A glutamate on a loop of the growth inhibitor PemK lies at the heart of the site considered here, ringed by side chains from both chains of an antibody Fv.

Target sequence: MRGDVYQLRAPRDARGHEQQGRRFAVVVQADDFDMLSTWMVAPTSTSARPATFRPVIERDGTATRVLVEQTSAVDPTRLGEQVGRLSFEEQRAIDAALRLLLAL

Starting Fv: VH: QITLKESGPTLVKPTQTLTLTCTVSGFSVADINIHWIRQPPGKALEWLGVIELGGRKVYNAAFMSRLTITKDNSKNQVVLTMNNMDPVDTATYYCARKEWDVYFFVYWGQGTLVTVSS VL: DIQMTQSPSSLSASVGDRVTITCKASQDIDDDLAWYQQKPGKAPKLLIYDASSRATGVPDRFSGSGYGTDFTFTISSLQPEDIATYFCQQDFNTPYTFGQGTKLEIK

The two are predicted to dock like this:
Amino acid sequence: MRGDVYQLRAPRDARGHEQQGRRFAVVVQADDFDMLSTWMVAPTSTSARPATFRPVIERDGTATRVLVEQTSAVDPTRLGEQVGRLSFEEQRAIDAALRLLLAL
Amino acid sequence: QITLKESGPTLVKPTQTLTLTCTVSGFSVADINIHWIRQPPGKALEWLGVIELGGRKVYNAAFMSRLTITKDNSKNQVVLTMNNMDPVDTATYYCARKEWDVYFFVYWGQGTLVTVSS
Amino acid sequence: DIQMTQSPSSLSASVGDRVTITCKASQDIDDDLAWYQQKPGKAPKLLIYDASSRATGVPDRFSGSGYGTDFTFTISSLQPEDIATYFCQQDFNTPYTFGQGTKLEIK
């Protein structure tokens, strides 16, 4: 469902030494499209630089940035556990970032 | 303070059904995933399954035919039911929660030893 | 299911020694690997997550490394309070699986 947060496996670079921040995926598509073979999701990162299109979300007092500009289609069978759901405020921030990035 | 606590019988006879309760403080069970993990004496930990915040359940296939995990939101509890217990099911049973940014098991209950014998 | 094989199964070392424990996965698990410490009668305690990151409050003497199938856990200078059993755990796929453990004793 839109606003659901899943565990996401971030690709490792070829050198294998770079430690990545914890990554999740935020579902950004409308709920009526959840039966599609792929889902539109935005990844998160704790190490990403701030930007107006990168809203901060919080879980258990821990903040991470949603990389709305990196929204992509993924096979939902590749997502891990559901780890959360965005608050209303967080969902509004994602909506604003999408509007900004897509000039809507 | 965040805590998980397992409760239920410590002795179960073969073929009986085990029911264990994980009582959660500091979180709502509606907002978290609760895992069940057991440890037979002197052996490796075995992951049994999870109930996710959205109600999805994922079970270890080895136990899937006799395992049920449910939530009781009004009591802030997660319940494990395991049918047809056998002496090999003797173990310490834990409920556990992953921390969001770490995404490995940070919060564990104290565990409850369940002995299955006649 | 992904099998996690630890080596050695038991280990005896002196205070101040460098201790190394290895864990091998039966398939590539990227860095989805944790190390836990378990003292007798206690629940496991997370020490290392994502193969190499220390959990909050974990002393600097504990470290981990690896990617893919071969992982290493190191205690750089063994302390008396480090007597415990140590386990690896993969979180790559369900069922999540654990190594059989390495029992660490002080000489």

Every structure and effect described here is a computed prediction, judged at the interface rather than measured. Numbering runs sequentially along each chain, and antibody residues are labelled heavy or light.

That glutamate, target Glu81, forms a salt bridge with heavy Lys98 and hydrogen bonds with heavy Asn33, His35 and Tyr103 and light Tyr96. Nearby, CDR-H3 covers target Phe24 and Val83, while light-chain aspartates pair with target Arg9 and Arg22. Each mutant is compared with the reference, the best design so far, which is initially the starting Fv.

## Heavy V50I

Heavy Val50 in CDR-H2 only grazes target Glu81. Enlarging it to isoleucine leaves the ranking essentially unchanged. The new side chain rests against the glutamate, but a little nonpolar contact probably offers a charged residue little.

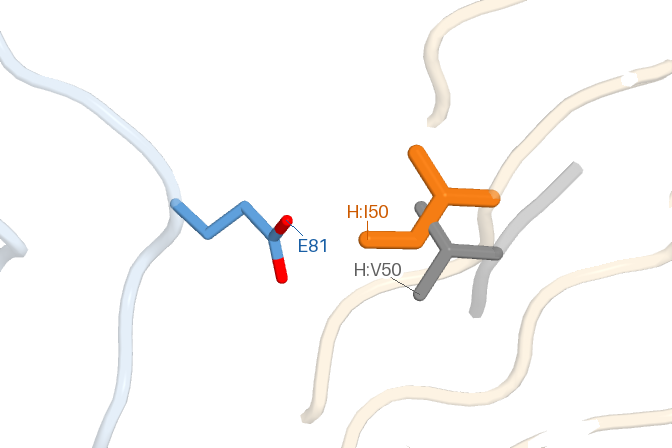
Heavy V50I beside target Glu81, with the old side chain in gray, the new one in orange and the target in blue. Here and below, any dashes link polar atoms that lie close in one sampled model; a bond that most other predictions lack is treated as absent in the text.

## Heavy E52A

Heavy Glu52 in CDR-H2 lies against target Glu81, despite their like charges, and hydrogen-bonds to the backbone of target Gln82. With alanine here, the mutant ranks far worse. No reliable pose emerges, so the cause is uncertain, but the lost packing and hydrogen bond may outweigh any relief from repulsion.

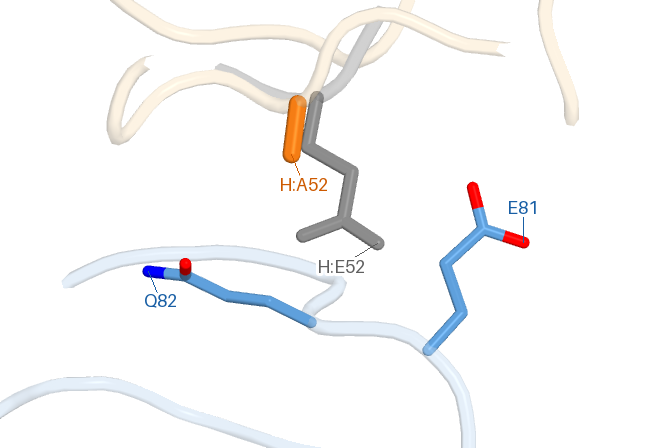
Heavy E52A with target Glu81 and Gln82.

## Heavy G54K and light D32G/S52T

Heavy Gly54 in CDR-H2 skims target Gln82 and Arg85, light Asp32 in CDR-L1 pairs with target Arg9, and light Ser52 in CDR-L2 has no lasting contact. Together, the substitutions have a neutral predicted effect.

Heavy Lys54 forms a salt bridge with target Asp4 and lies along Gln82, but approaches the positive Arg85. Light Gly32 loses its salt bridge, and neighbouring CDR-H2 contacts thin out, so gains and losses may cancel.

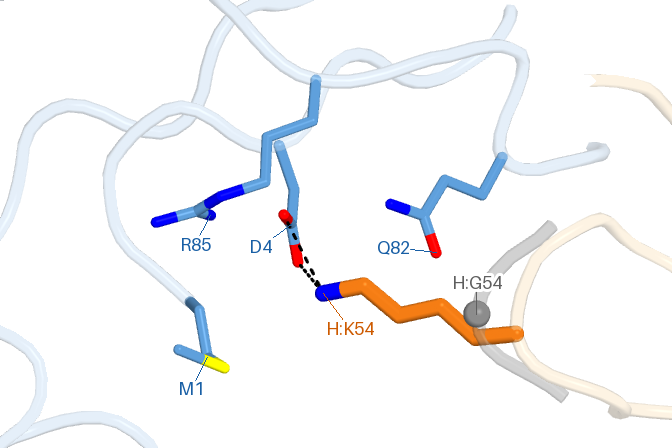
Heavy G54K with target Asp4, Gln82 and Arg85.

## Heavy F27V/G54T and light F92L

Heavy Phe27 in CDR-H1 brushes target Asp60, heavy Gly54 skims target Gln82 and Arg85, and light Phe92 in CDR-L3 leans on target Arg9. This mutant ranks alongside the reference. Light Leu92 trades packing for a backbone hydrogen bond to the same arginine, perhaps an even exchange, while both heavy positions remain marginal.

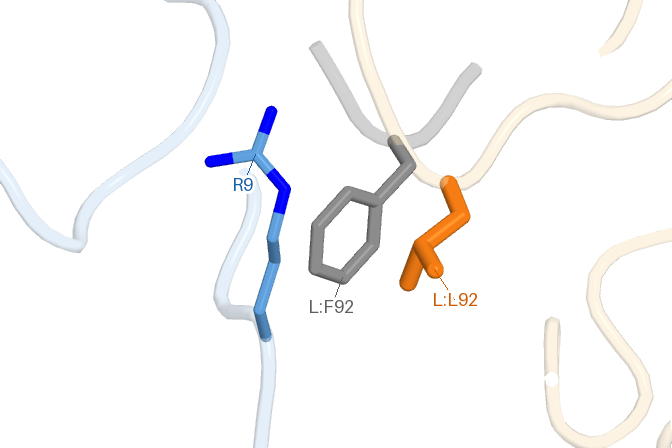
Light F92L with target Arg9.

## Light D32P/S53T/F92T

Light Asp32 and Phe92 both engage target Arg9, by charge and by packing, while light Ser53 in CDR-L2 makes no steady contact. The modelled interface holds level after all three substitutions. The salt bridge disappears and light Thr92 scarcely reaches the arginine, suggesting that these contacts contribute little.

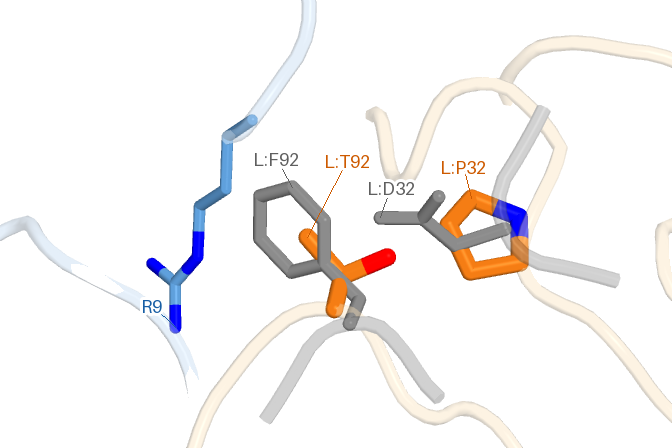
Light D32P/F92T with target Arg9.

## Light D91S

Light Asp91 in CDR-L3 hydrogen-bonds to target Gln7 and sits near the like charge of target Glu81. Serine is expected neither to help nor to hurt. It has no steady contact, so losing the hydrogen bond may be offset by losing the repulsion.

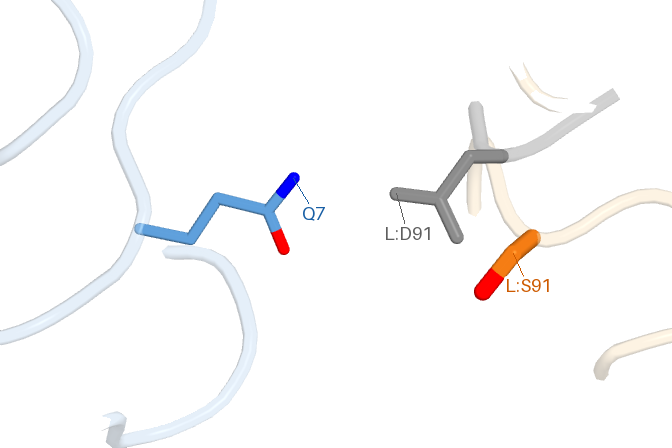
Light D91S with target Gln7.

## Light Y96H

Light Tyr96 in CDR-L3 hydrogen-bonds to target Glu81. Histidine in its place ranks about the same. The shorter side chain hardly reaches the glutamate, whose other partners probably compensate.

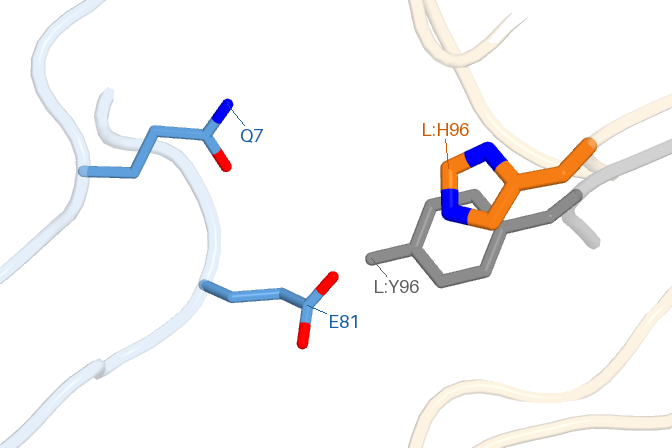
Light Y96H with target Gln7 and Glu81.

## Heavy R97N

Heavy Arg97 in CDR-H3 forms a salt bridge with target Asp60. The predicted effect of asparagine is negligible. The bridge is lost and the pose shifts: the backbones of heavy Leu53 and Gly54 bond to target Arg85 and Gln82, and heavy Arg56 meets target Tyr6. These contacts may make up the difference.

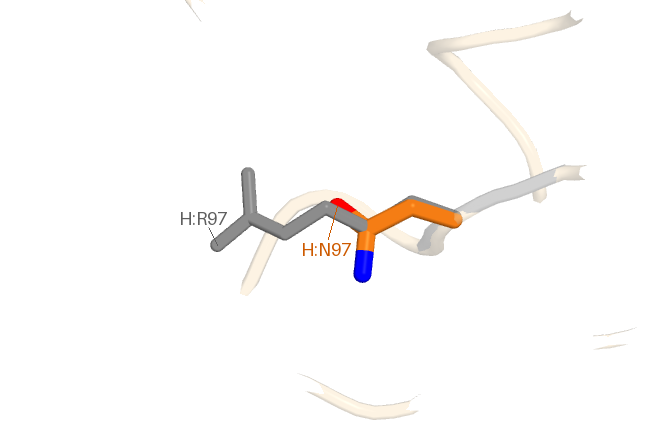
Heavy R97N, with the old binder laid onto the new pose.

## Heavy W100L

Heavy Trp100 in CDR-H3 spreads over target Phe24, Ile57, Arg59, Thr64 and Val83. Shrinking it to leucine makes no appreciable difference to the ranking. Leucine rests only against target Asp60, and heavy Gly54 gains a backbone hydrogen bond to target Gln82. The contacts do not readily explain why so much packing is dispensable.

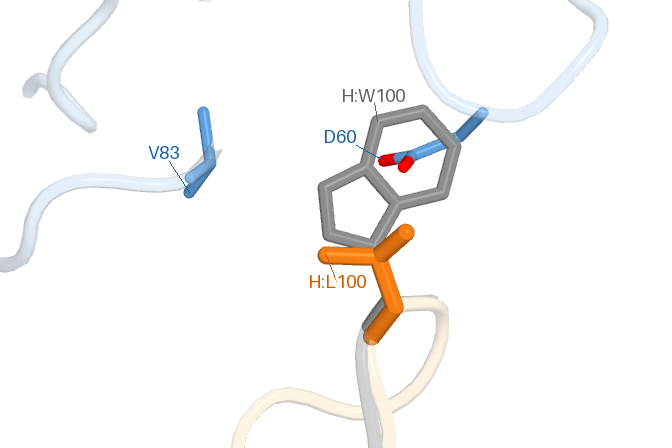
Heavy W100L with target Asp60 and Val83, the old binder laid onto the new pose.

## Heavy F27H/W100L and light S52H

Leucine again replaces the broadly packed heavy Trp100, now with histidines at heavy Phe27, which brushes target Asp60, and at light Ser52, which has no regular partner. The result is a tie with the reference. Neither histidine engages the target and heavy Leu100 again meets target Asp60, consistent with the single substitution.

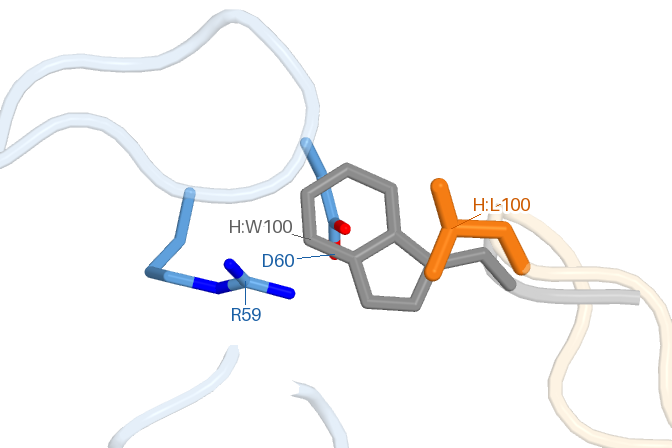
Heavy W100L with target Arg59 and Asp60, the old binder laid onto the new pose.

## Heavy R56H

Heavy Arg56 in CDR-H2 makes glancing contact with target Gly80, Glu81 and Gln82. With histidine, the modelled interface neither improves nor deteriorates. Those contacts vanish, probably at little cost, and heavy Trp100 gains a backbone hydrogen bond to target Asp60.

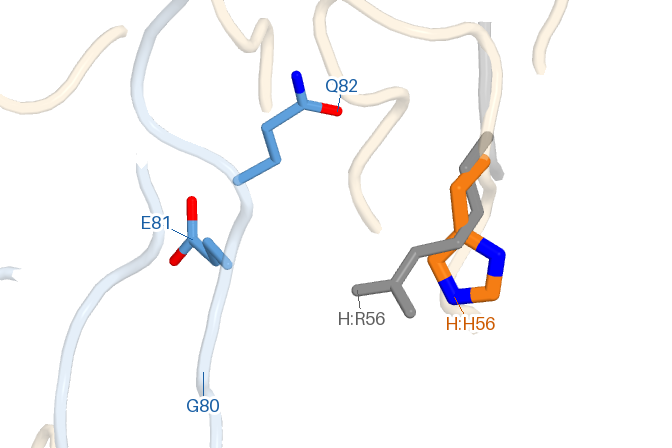
Heavy R56H with target Gly80, Glu81 and Gln82.

## Heavy I32H

Heavy Ile32 in CDR-H1 has no steady contact with the target. The histidine mutant ranks better and becomes the reference. Heavy His32 hydrogen-bonds to target Arg59, so a polar side chain appears to put an idle position to use. That seemingly outweighs a new approach between the like charges of heavy Glu99 and target Asp60.

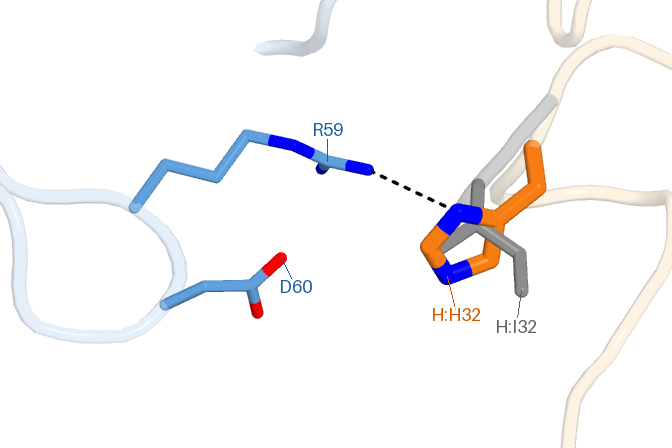
Heavy I32H with target Arg59 and Asp60.

## Light F92Y

In the new reference, light Phe92 hydrogen-bonds to target Arg9 through its backbone. Tyrosine leaves the ranking where it is. The bond persists, as expected for an interaction that does not use the side chain.

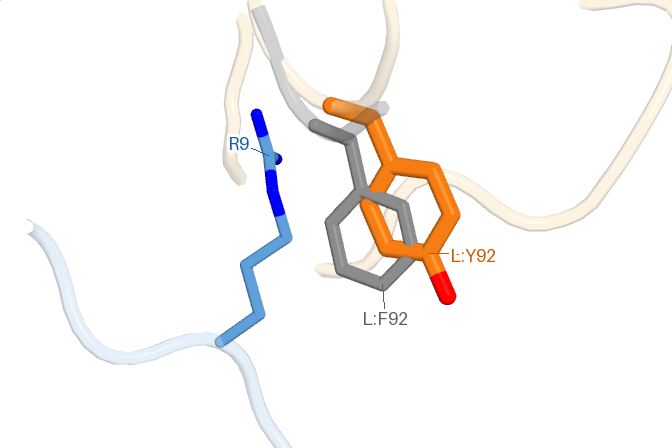
Light F92Y with target Arg9.

## Heavy W100Y

Heavy Trp100 now covers target Val5, Phe24, Arg59, Thr62 and Val83. For tyrosine, the predicted effect is neutral. It keeps only the packing against target Val83, but heavy Arg56 gains a bond to the backbone of target Pro76 and heavy Glu99 no longer crowds target Asp60, which may compensate.

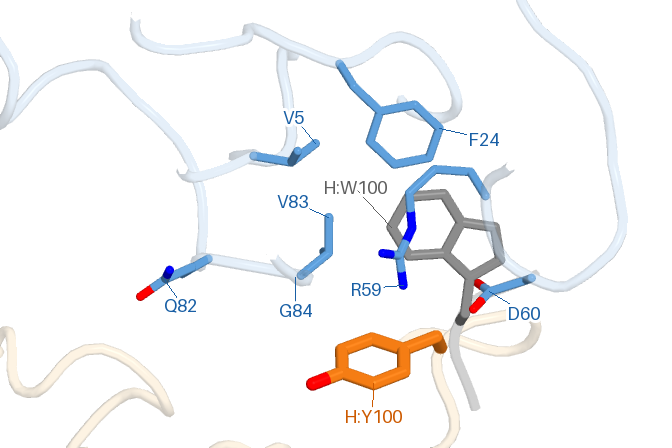
Heavy W100Y with target Val5, Phe24, Arg59, Asp60 and Val83.

## Heavy W100F

Phenylalanine replaces the same heavy Trp100, over the patch around target Phe24 and Val83. The modelled interface improves, and the substitution is carried forward with heavy I32H.

Heavy Phe100 fits against target Phe24, Arg59, Asp60, Thr62, Thr64 and Val83, and its backbone hydrogen-bonds to Asp60. Heavy Glu99 now packs against that aspartate without the close opposition of charges. A compact, nonpolar ring probably seats better here than tryptophan, while keeping contacts that leucine and tyrosine give up.

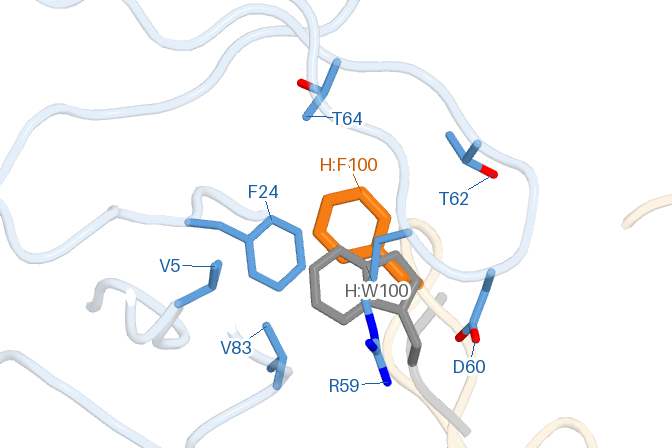
Heavy W100F with target Phe24, Arg59, Asp60, Thr62, Thr64 and Val83.

## Light D91Y

In this reference, light Asp91 forms a salt bridge with target Arg22, while still bonding to target Gln7 and lying near Glu81. Tyrosine has a strongly negative predicted effect. It merely grazes the arginine, and heavy Asp31, His32 and Arg97 lose bonds to target Arg59 and Asp60. Despite some new contacts elsewhere, the bulky neutral ring seems both to remove a charge pair and to disturb the wider fit.

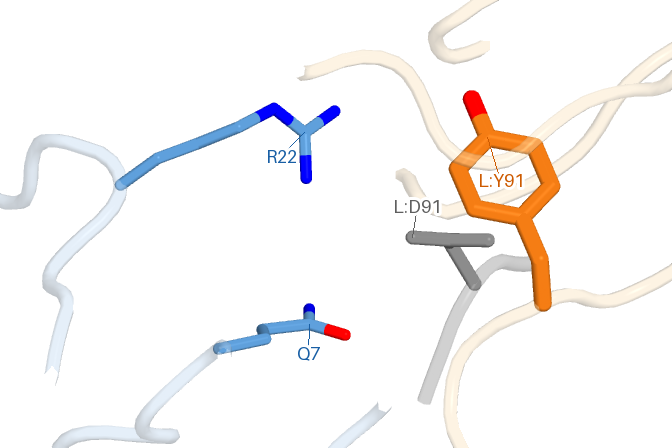
Light D91Y with target Gln7 and Arg22.

## Light D91T

Threonine is a smaller replacement for light Asp91, the partner of target Gln7 and Arg22. It is expected to hurt, and the reference stays. Light Thr91 loses both partners and only brushes target Arg9, while heavy-chain contacts with target Arg59 and Asp60 again suffer. Charge therefore seems to matter as well as size. Serine may be tolerated in the starting design because the aspartate there has no salt bridge to lose.

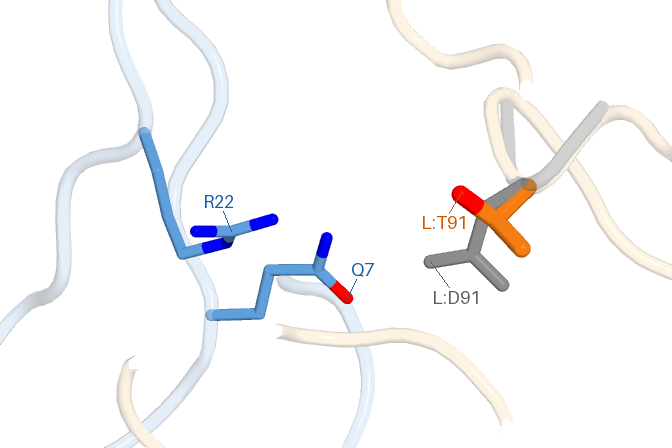
Light D91T with target Gln7 and Arg22.

## Heavy L53I/D101A/Y103Q

Heavy Leu53 in CDR-H2 lies on target Gln82 and Gly84. In CDR-H3, heavy Asp101 skims target Arg22, Phe24, Thr46 and Thr62, while heavy Tyr103 presses against target Gln7, Arg22, Phe24, Glu81 and Val83 and hydrogen-bonds to Glu81. The triple mutant ranks better and takes over as the reference.

Heavy Ile53 adds contact with target Val83, and heavy Ala101 settles against target Thr62. Heavy Gln103 gives up target Glu81 and Val83, but keeps the other packing and hydrogen-bonds to Gln7. Closer packing, the new bond or the removal of a poorly paired charge could each contribute, and their effects cannot be separated.

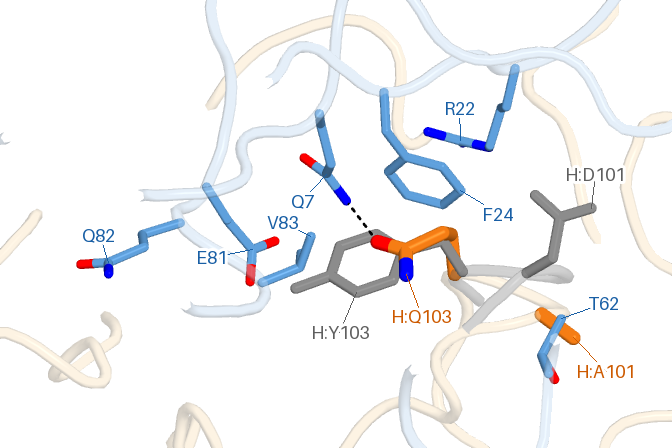
Heavy D101A/Y103Q with target Gln7, Arg22, Phe24, Thr62 and Glu81.

## What the target wants

The best design overall carries heavy I32H/L53I/W100F/D101A/Y103Q. It ranks far better than the start and has a confidently predicted interface.

Final Fv: VH: QITLKESGPTLVKPTQTLTLTCTVSGFSVADHNIHWIRQPPGKALEWLGVIEIGGRKVYNAAFMSRLTITKDNSKNQVVLTMNNMDPVDTATYYCARKEFAVQFFVYWGQGTLVTVSS VL: DIQMTQSPSSLSASVGDRVTITCKASQDIDDDLAWYQQKPGKAPKLLIYDASSRATGVPDRFSGSGYGTDFTFTISSLQPEDIATYFCQQDFNTPYTFGQGTKLEIK

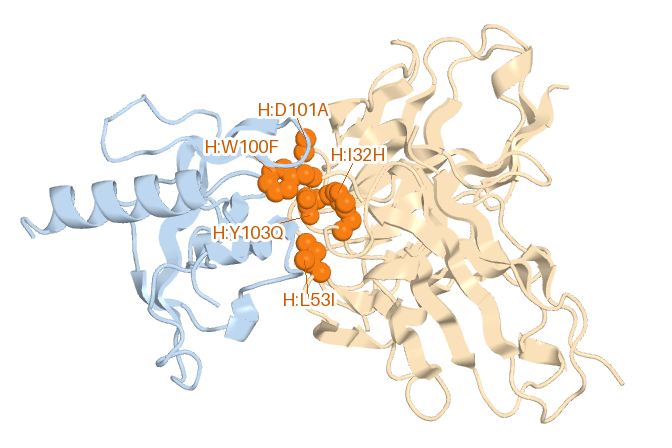
The final complex, with the target in pale blue, the binder in pale orange and the side chains that differ from the start as orange spheres.

The predictions favor a polar cradle for target Glu81, built from heavy Asn33, His35 and Lys98 with a more tolerant light Tyr96. Beside it, they favor keeping heavy Glu52 against the target's Glu81 and Gln82. The patch around target Phe24 and Val83 suits phenylalanine at heavy position 100, and target Arg22 suits acidic partners, notably light Asp91.

Histidine is preferred to isoleucine at heavy position 32, although its bond to target Arg59 is absent from the final model. Heavy Ile53, Ala101 and Gln103 are favored as a set, supplying nonpolar packing and a hydrogen bond to target Gln7. Contacts with target Arg9 appear more forgiving.

The changes to avoid are cutting heavy Glu52 back to alanine and replacing light Asp91 with a neutral residue once it pairs with target Arg22. Both acids can look misplaced beside target Glu81, yet the predictions favor keeping them.